Client: The phenylalanine at the very end of my target, 50S ribosomal protein L29, catches my eye. What should a nanobody offer it and the nearby helices?

Target: MQIKTNELIEILKNSRTHSLERIKALEINLFKYKQLNTKPPQQLTERIAKHKKKIKTIITLEDELKQSNQENWKF

Starting nanobody: QLQLVESGGGLVQAGGSMRLSCAASGSIEYSLMGWHRQAPGKQRELVAAIIVDVAMYDDSVKGRFTISRDNTKNTVYLQMNSLKVEDTAVYYCARKRIALPDIAYWGQGTQVTVSS

Here is the predicted structure of the unmutated complex.
């Protein structure tokens, strides 16, 4: 199975962009709890942390692919 | 270091289903994981791969096979549906590096036999 490296990078970029949009929405909900001086649900903060970790991992993978100088990526 | 153990193989009739599991001795969270197979007299070939949350498949198995990951159990799965005799092979789980995919940790393999 073979794919152009730039296509794989774009797939990964789209995945982290989706996670960033999810973080923005979840942070709006988190701010509502802060405004009401109430404790947010732990699941909310865990979902934000999970998306942040996913984004960090994806950025590392994109950088490794860009530095590989391979036009075609083969699994 | 990292150990991968496949399970779930066996004998199944054509048209049937089977699920393979690959248990890792350490974290596989967001790793590049794949399933390969080797039929008698053939080279080992990639069947499915998962990178982060993106799944990719060989054309011969698209729509029939599904790769998935449970990071809390450090386990990768291969759900195989609508099995064909030509799917008969030893199936291997692998963890690879994305920039150096020829460098991998491999499991021992599990036999899948599809009878007509």
């Amino acid at each position: 199975m073979q794919i152009k490296t730039n296509e794989l990078i774009e797939i990964l970029k789209n995945s982290r962009t989706h996670s960033l949009e999810r973080i923005k929405a979840l942070e709006i909900n988190l701010f509502k709890y802060k405004q009401l001086n109430t404790k947010p649900p732990q699941q909310l903060t865990e979902r934000i942390a999970k998306h942040k970790k996913k984004i960090k991992t994806i950025i590392t993978l994109e950088d490794e692919l860009k530095q590989s100088n391979q036009e075609n990526w083969k699994f | 270091q990292l150990q991968l153990v496949e399970s779930g193989g066996g004998l199944v009739q054509a048209g049937g289903s089977m699920r393979l599991s690959c248990a890792a001795s350490g974290s596989i969270e967001y790793s590049l994981m794949g399933w390969h197979r080797q039929a008698p007299g053939k080279q080992r070939e990639l069947v499915a791969a998962i990178i982060v949350d993106v799944a990719m498949y060989d054309d011969s198995v698209k729509g029939r096979f599904t790769i998935s990951r449970d990071n809390t159990k450090n386990t990768v799965y291969l759900q195989m549906n609508s099995l064909k005799v030509e799917d008969t092979a030893v199936y291997y789980c692998a963890r690879k590096r994305i920039a150096l995919p020829d460098i991998a940790y491999w499991g021992q393999g599990t036999q899948v036999t599809v009878s007509s």

Consultant: Nothing here is measured in a lab; structures and outcomes alike are computed. Numbering is sequential along each chain, with no antibody scheme. Your phenylalanine, F75, shares the target's tail with W73, and binder residues L32, L46, A49 and K96 start against it. All three binder CDR loops also reach the helices.

Client: Is the A49I mutant predicted to bind more strongly?

Consultant: No, it appears comparable, so we keep the start. In CDR2, alanine touches target F75, and isoleucine reaches W73 too. However, binder L32 leaves F75 and I51 leaves target L61, so gains and losses may cancel.

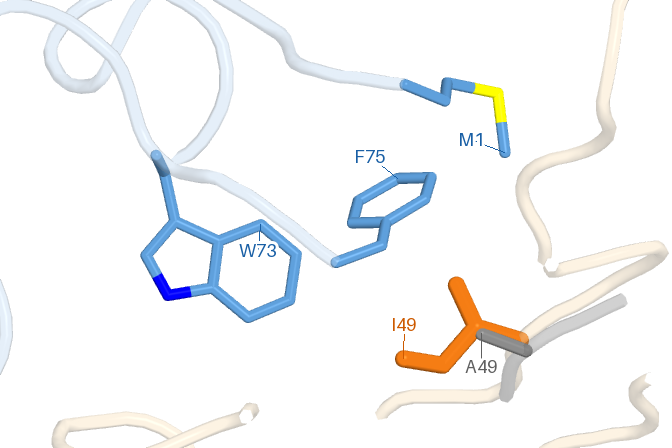
A49I beside target M1, W73 and F75, with the old side chain gray, the new one orange and target residues blue. Throughout, dashed lines are the polar contacts of just the one model drawn; only those that persist from model to model count as bonds in the text.

Client: Where does K96N land relative to the start?

Consultant: Below it, in the prediction. This CDR3 lysine lies against target F75. The shorter asparagine instead hydrogen-bonds to the backbone of target K74, which probably fails to repay the lost packing.

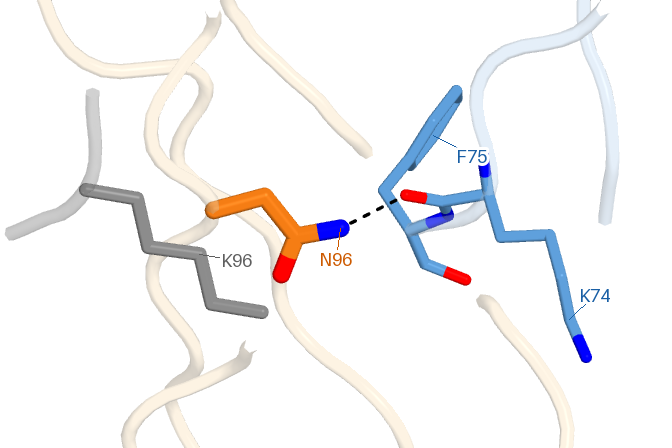
K96N with target K74 and F75.

Client: Would D53I, Y57G and A99V together change binding?

Consultant: Yes, it is predicted to be far weaker, with no reliable placement of the binder. In CDR2, D53 normally hydrogen-bonds to target S15 and forms a salt bridge with K54, and isoleucine can do neither. Binder Y57 only grazes target M1, and A99 meets target E64. Losing the aspartate is a plausible cause, but it isn't isolated.

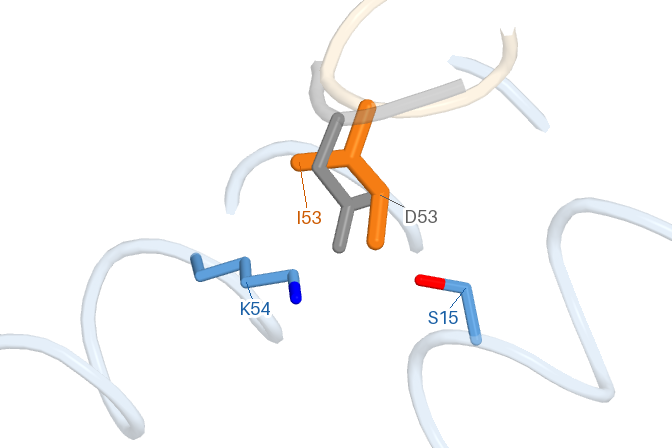
D53I with target S15 and K54.

Client: Is the mutant with Y30P, V52P and Y57E expected to bind more strongly?

Consultant: No, it appears far weaker, and its position is uncertain. Y30 in CDR1 ordinarily rests on target K54 and T57, and V52 in CDR2 on K54 and I58. Prolines could distort both loops, though the new charge at binder position 57 may also contribute.

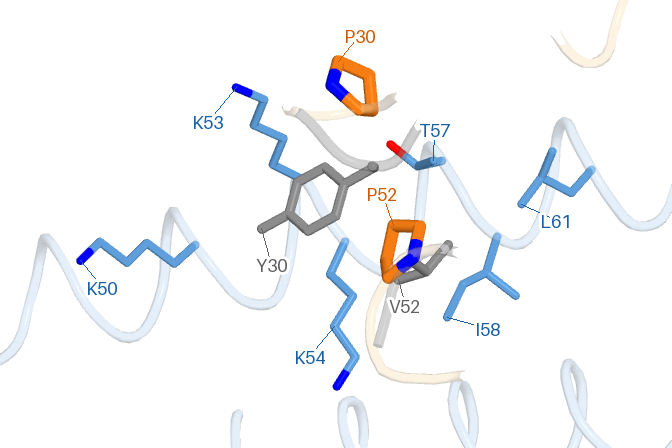
V52P and Y30P near target K53, K54, T57 and I58.

Client: Where does A99K land?

Consultant: Above the start in predicted binding, making it the best design so far. Like alanine, this CDR3 lysine touches target E64, but its positive charge probably suits that acid better. Binder P101 also settles against target Q70 and W73, and binder E29 gains a hydrogen bond to target T57.

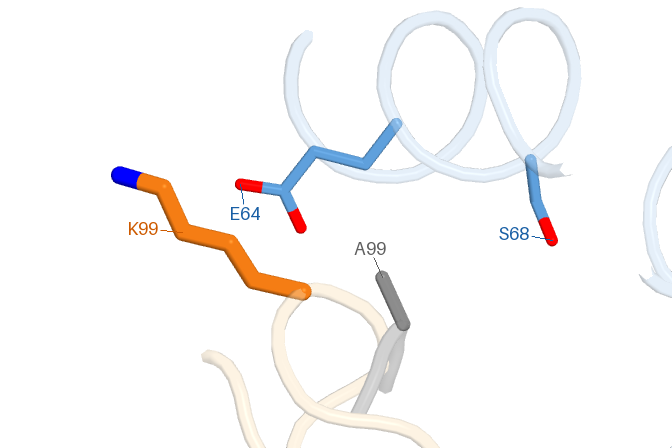
A99K with target E64 and S68.

Client: Would adding L100E, I103K and A104S make any difference?

Consultant: Yes, computed binding is stronger, and all three carry forward. None of these CDR3 positions touches the target consistently before or after, and binder K96 loses a hydrogen bond to the backbone of target K74. The contacts don't explain the gain.

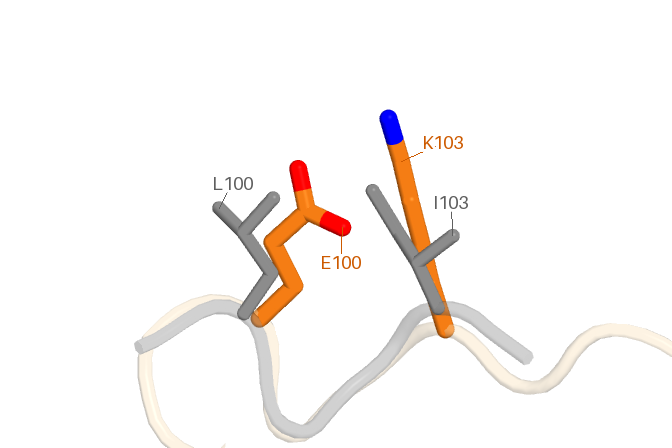
L100E and I103K, with no target residue near enough to draw.

Client: Is V54A predicted to strengthen binding?

Consultant: Yes, it appears to, and we keep it. Either side chain at this CDR2 position meets target I11. The smaller one may let its neighbours settle closer: binder M56 now reaches target L8 and I11, and framework L46 reaches target I3.

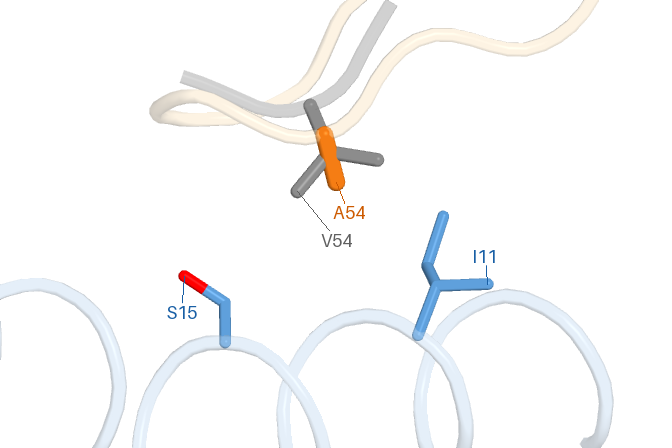
V54A with target I11 and S15.

Client: Where does G34V with A94I land against the best design so far?

Consultant: Above it, as modelled, so both stay. Glycine in CDR1 hardly reaches target F75, whereas valine presses against it. In CDR3, isoleucine keeps alanine's contact with the same residue. Together they probably make a snugger hydrophobic pocket for the ring.

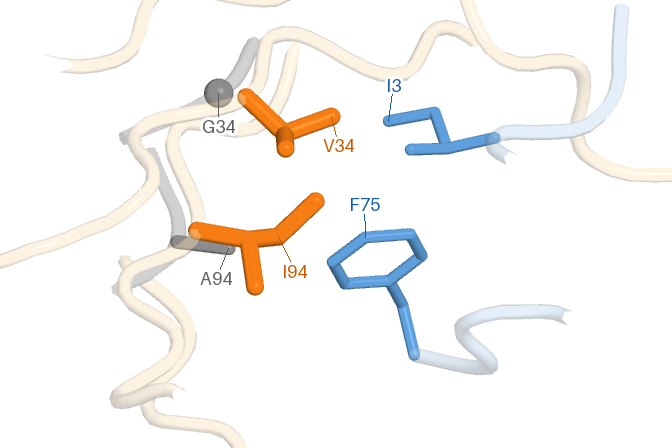
G34V and A94I with target I3 and F75.

Client: Would S104W alter binding?

Consultant: Yes, it is predicted to weaken. By now, binder S104 touches target F75, but tryptophan finds no lasting contact, perhaps because it cannot fit there. Binder D58 also loses its hydrogen bond to the backbone of target M1.

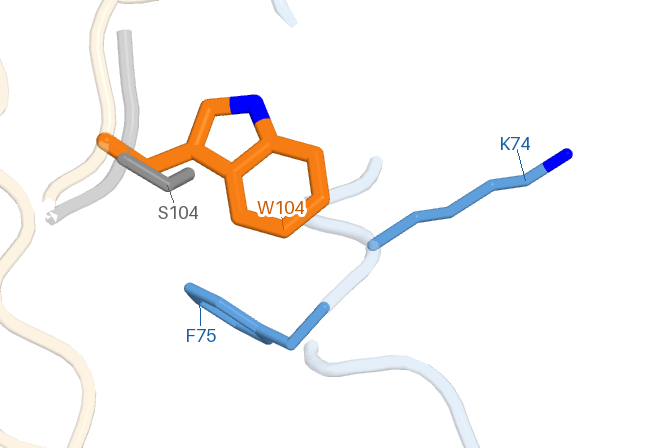
S104W with target K74 and F75.

Client: Is the V52M, D53Q and I98W mutant predicted to bind more strongly?

Consultant: No, it appears much weaker, without a dependable bound arrangement. Binder V52 normally fits against target L12, K54 and I58, and I98 in CDR3 against E64, L65 and W73. Larger residues may crowd both sites, while glutamine removes the charge facing K54. Their effects can't be separated.

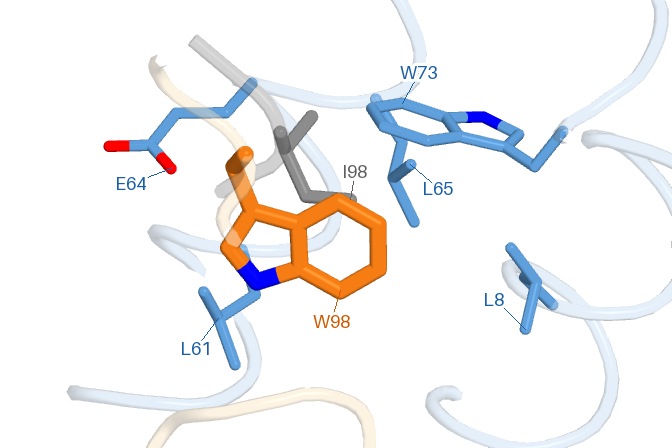
I98W among target L8, L61, E64, L65 and W73.

Client: Where does Y30L with S104I fall?

Consultant: Below the best design so far, by prediction. Binder Y30 now spans target T57, T60 and L61, and leucine gives up T57. Isoleucine keeps serine's contact with target F75. Less coverage of the helix or crowding near the tail could be responsible.

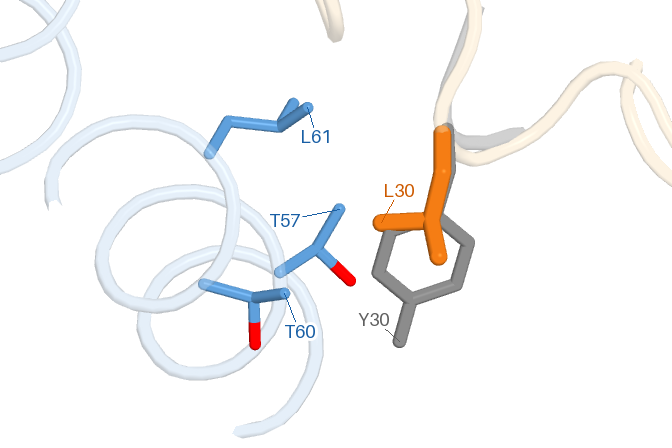
Y30L with target T57, T60 and L61.

Client: Would the M56W mutant bind any differently?

Consultant: Yes, far more weakly in the prediction. This CDR2 methionine lies along target M1, E7 and I11, while tryptophan meets I3, L8, I11 and F75. Its rigid bulk may displace neighbours, since binder L32 leaves target I3, V52 leaves target L12, and D58 loses its hydrogen bond to target M1.

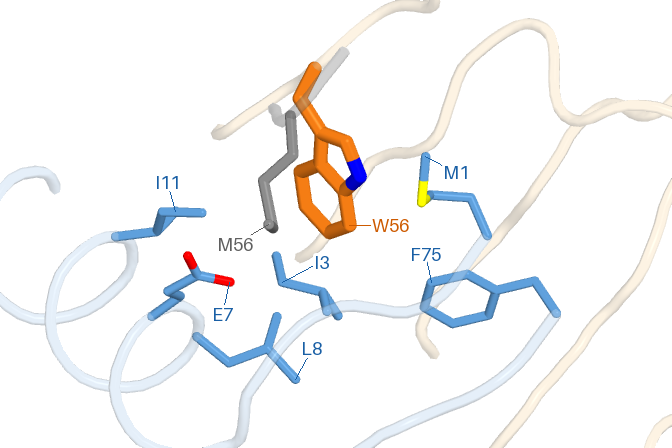
M56W among target M1, I3, E7, L8, I11 and F75.

Client: Are D53Q, D58Y and I98V together expected to improve binding?

Consultant: No, it appears weaker. Glutamine still touches target K54 but loses the salt bridge and the hydrogen bond to S15. Tyrosine gives up the aspartate's hold on target M1. Valine keeps isoleucine's partners, so the lost CDR2 aspartates are the likelier cause, though that is an inference.

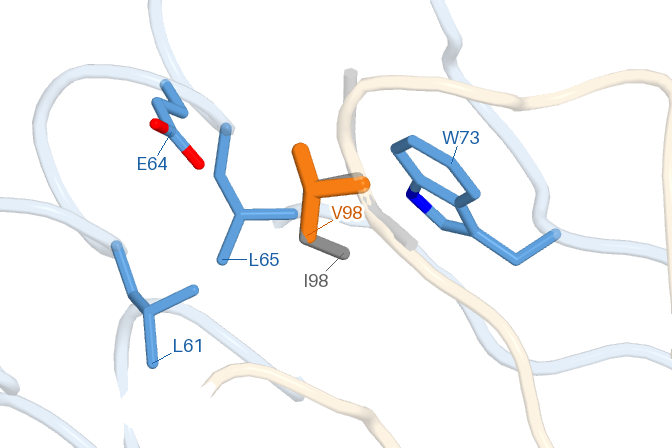
I98V with target L61, E64, L65 and W73.

Client: Where does the combination of Y30R, K96Y and S104A land?

Consultant: Far below the best design so far, as computed. Arginine only skims target T57, T60 and L61, where the ring sat, and alanine loses serine's contact with target F75. Binder Y96 retains the lysine's current contacts with target W73, F75 and the K74 backbone. Lost packing may explain the drop, but no single replacement can be blamed.

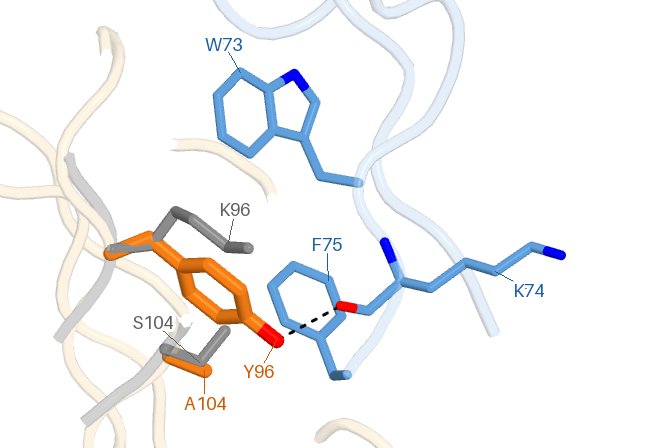
K96Y and S104A with target W73, K74 and F75.

Client: Would the reversal V34G change anything?

Consultant: Yes, predicted binding weakens. Glycine again scarcely reaches target F75, and binder L32 loses target I3 and L8. Because binder I94 remains, this shows that the valine contributes in its own right, probably by filling space beside the ring.

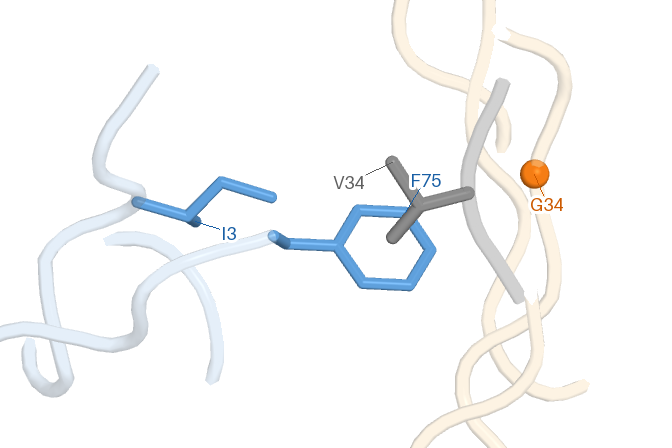
V34G with target I3 and F75.

Client: Is Y30M predicted to bind more strongly?

Consultant: No, it appears comparable, and tyrosine stays. Methionine covers the same target residues, T57, T60 and L61, although binder E29 loses its hydrogen bond to T57. Covering this patch seems to matter more than having an aromatic ring.

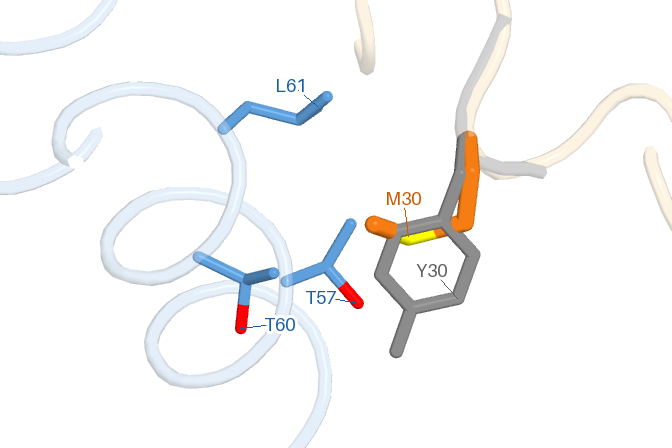
Y30M with target T57, T60 and L61.

Client: Where does D53L land on its own?

Consultant: It is predicted to fall below the best design so far. Leucine still leans on target K54, but cannot pair with its charge or hydrogen-bond to target S15. This single replacement suggests that aspartate's polar chemistry is what suits the spot.

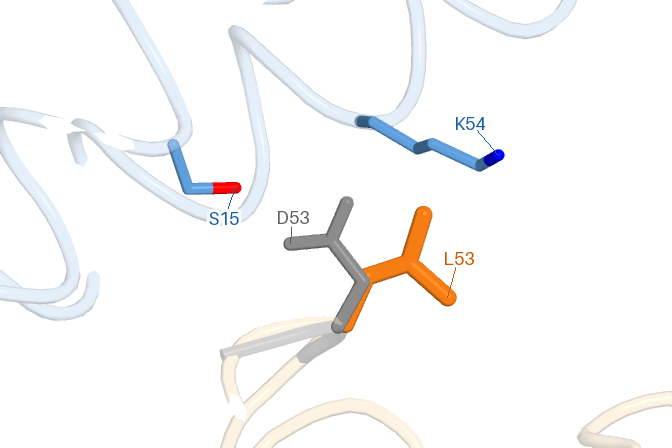
D53L with target S15 and K54.

Client: Would P101H affect binding?

Consultant: Yes, it is expected to be far weaker. Histidine keeps proline's contacts with target Q70 and W73, even adding a hydrogen bond to Q70. Yet binder L32 loses target I3 and L8, and binder L46 loses I3. Proline may hold CDR3 in a shape that seats the wider interface.

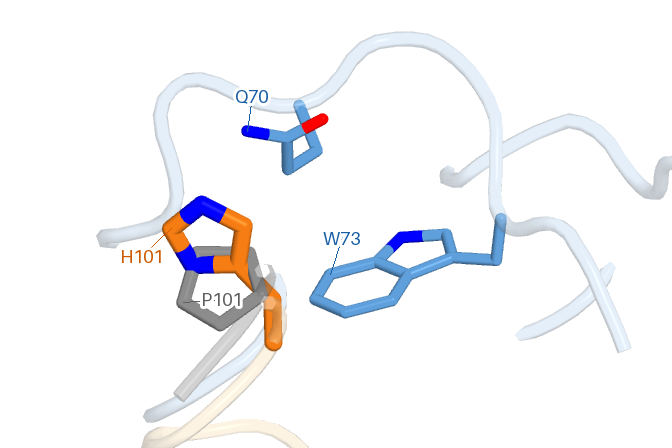
P101H with target Q70 and W73.

Client: Is M56N predicted to tighten binding?

Consultant: No, it appears weaker. Asparagine hydrogen-bonds to target E7 but gives up methionine's packing along M1, E7 and I11. Taken with the tryptophan result, this suggests a preference for a flexible, nonpolar side chain of moderate size.

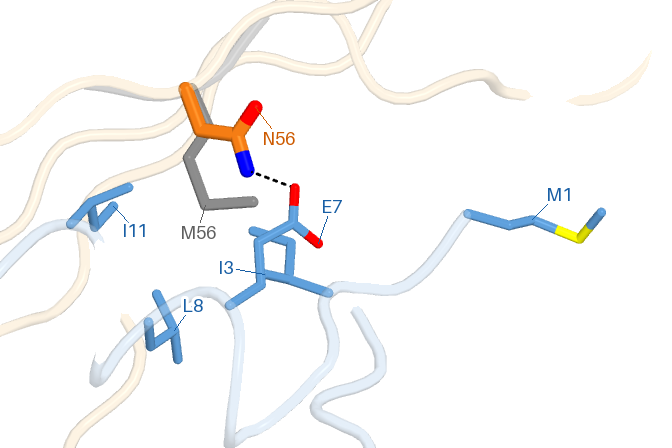
M56N with target M1, I3, E7, L8 and I11.

Client: Which design is best overall?

Consultant: The one carrying G34V, V54A, A94I, A99K, L100E, I103K and A104S. It is predicted to bind far better than the start, and its interface is modelled with confidence.

Final nanobody: QLQLVESGGGLVQAGGSMRLSCAASGSIEYSLMVWHRQAPGKQRELVAAIIVDAAMYDDSVKGRFTISRDNTKNTVYLQMNSLKVEDTAVYYCIRKRIKEPDKSYWGQGTQVTVSS

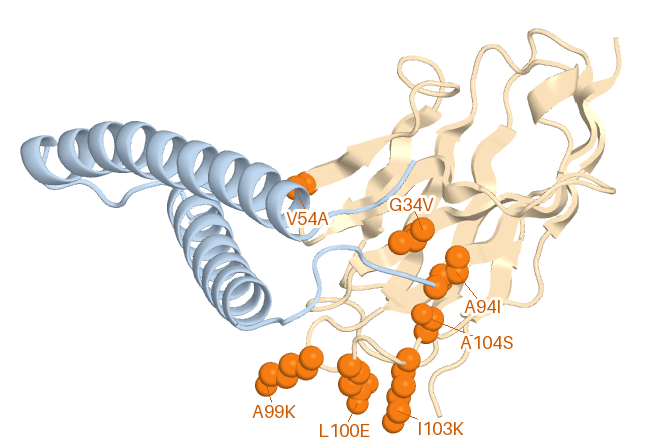
The final complex, with the target pale blue, the binder pale orange and side chains that differ from the start as orange spheres.

Client: So what does this target want from a binder?

Consultant: The predictions favor a close, mostly hydrophobic pocket around target F75, lined by binder L32, V34, H36, L46, I94, K96, S104 and W106. Beside it, binder I98 and P101 lie against target W73, and proline is much preferred to histidine.

On the helices, they favor matched charges: binder D53 with target K54, plus its hydrogen bond to S15, and binder K99 in a salt bridge with target E64. Binder E29 also pairs with target K53, though no mutant tests it. Binder position 30 does well with tyrosine or methionine covering the helix, 54 with a small alanine, and 56 with flexible methionine.

They argue against tryptophan at binder positions 56 and 104, asparagine at 56 and 96, glycine at 34, and removing the charge at 53. Be wary of trading packing for a new hydrogen bond: K96N, P101H and M56N each gain one, and each is predicted to bind more weakly.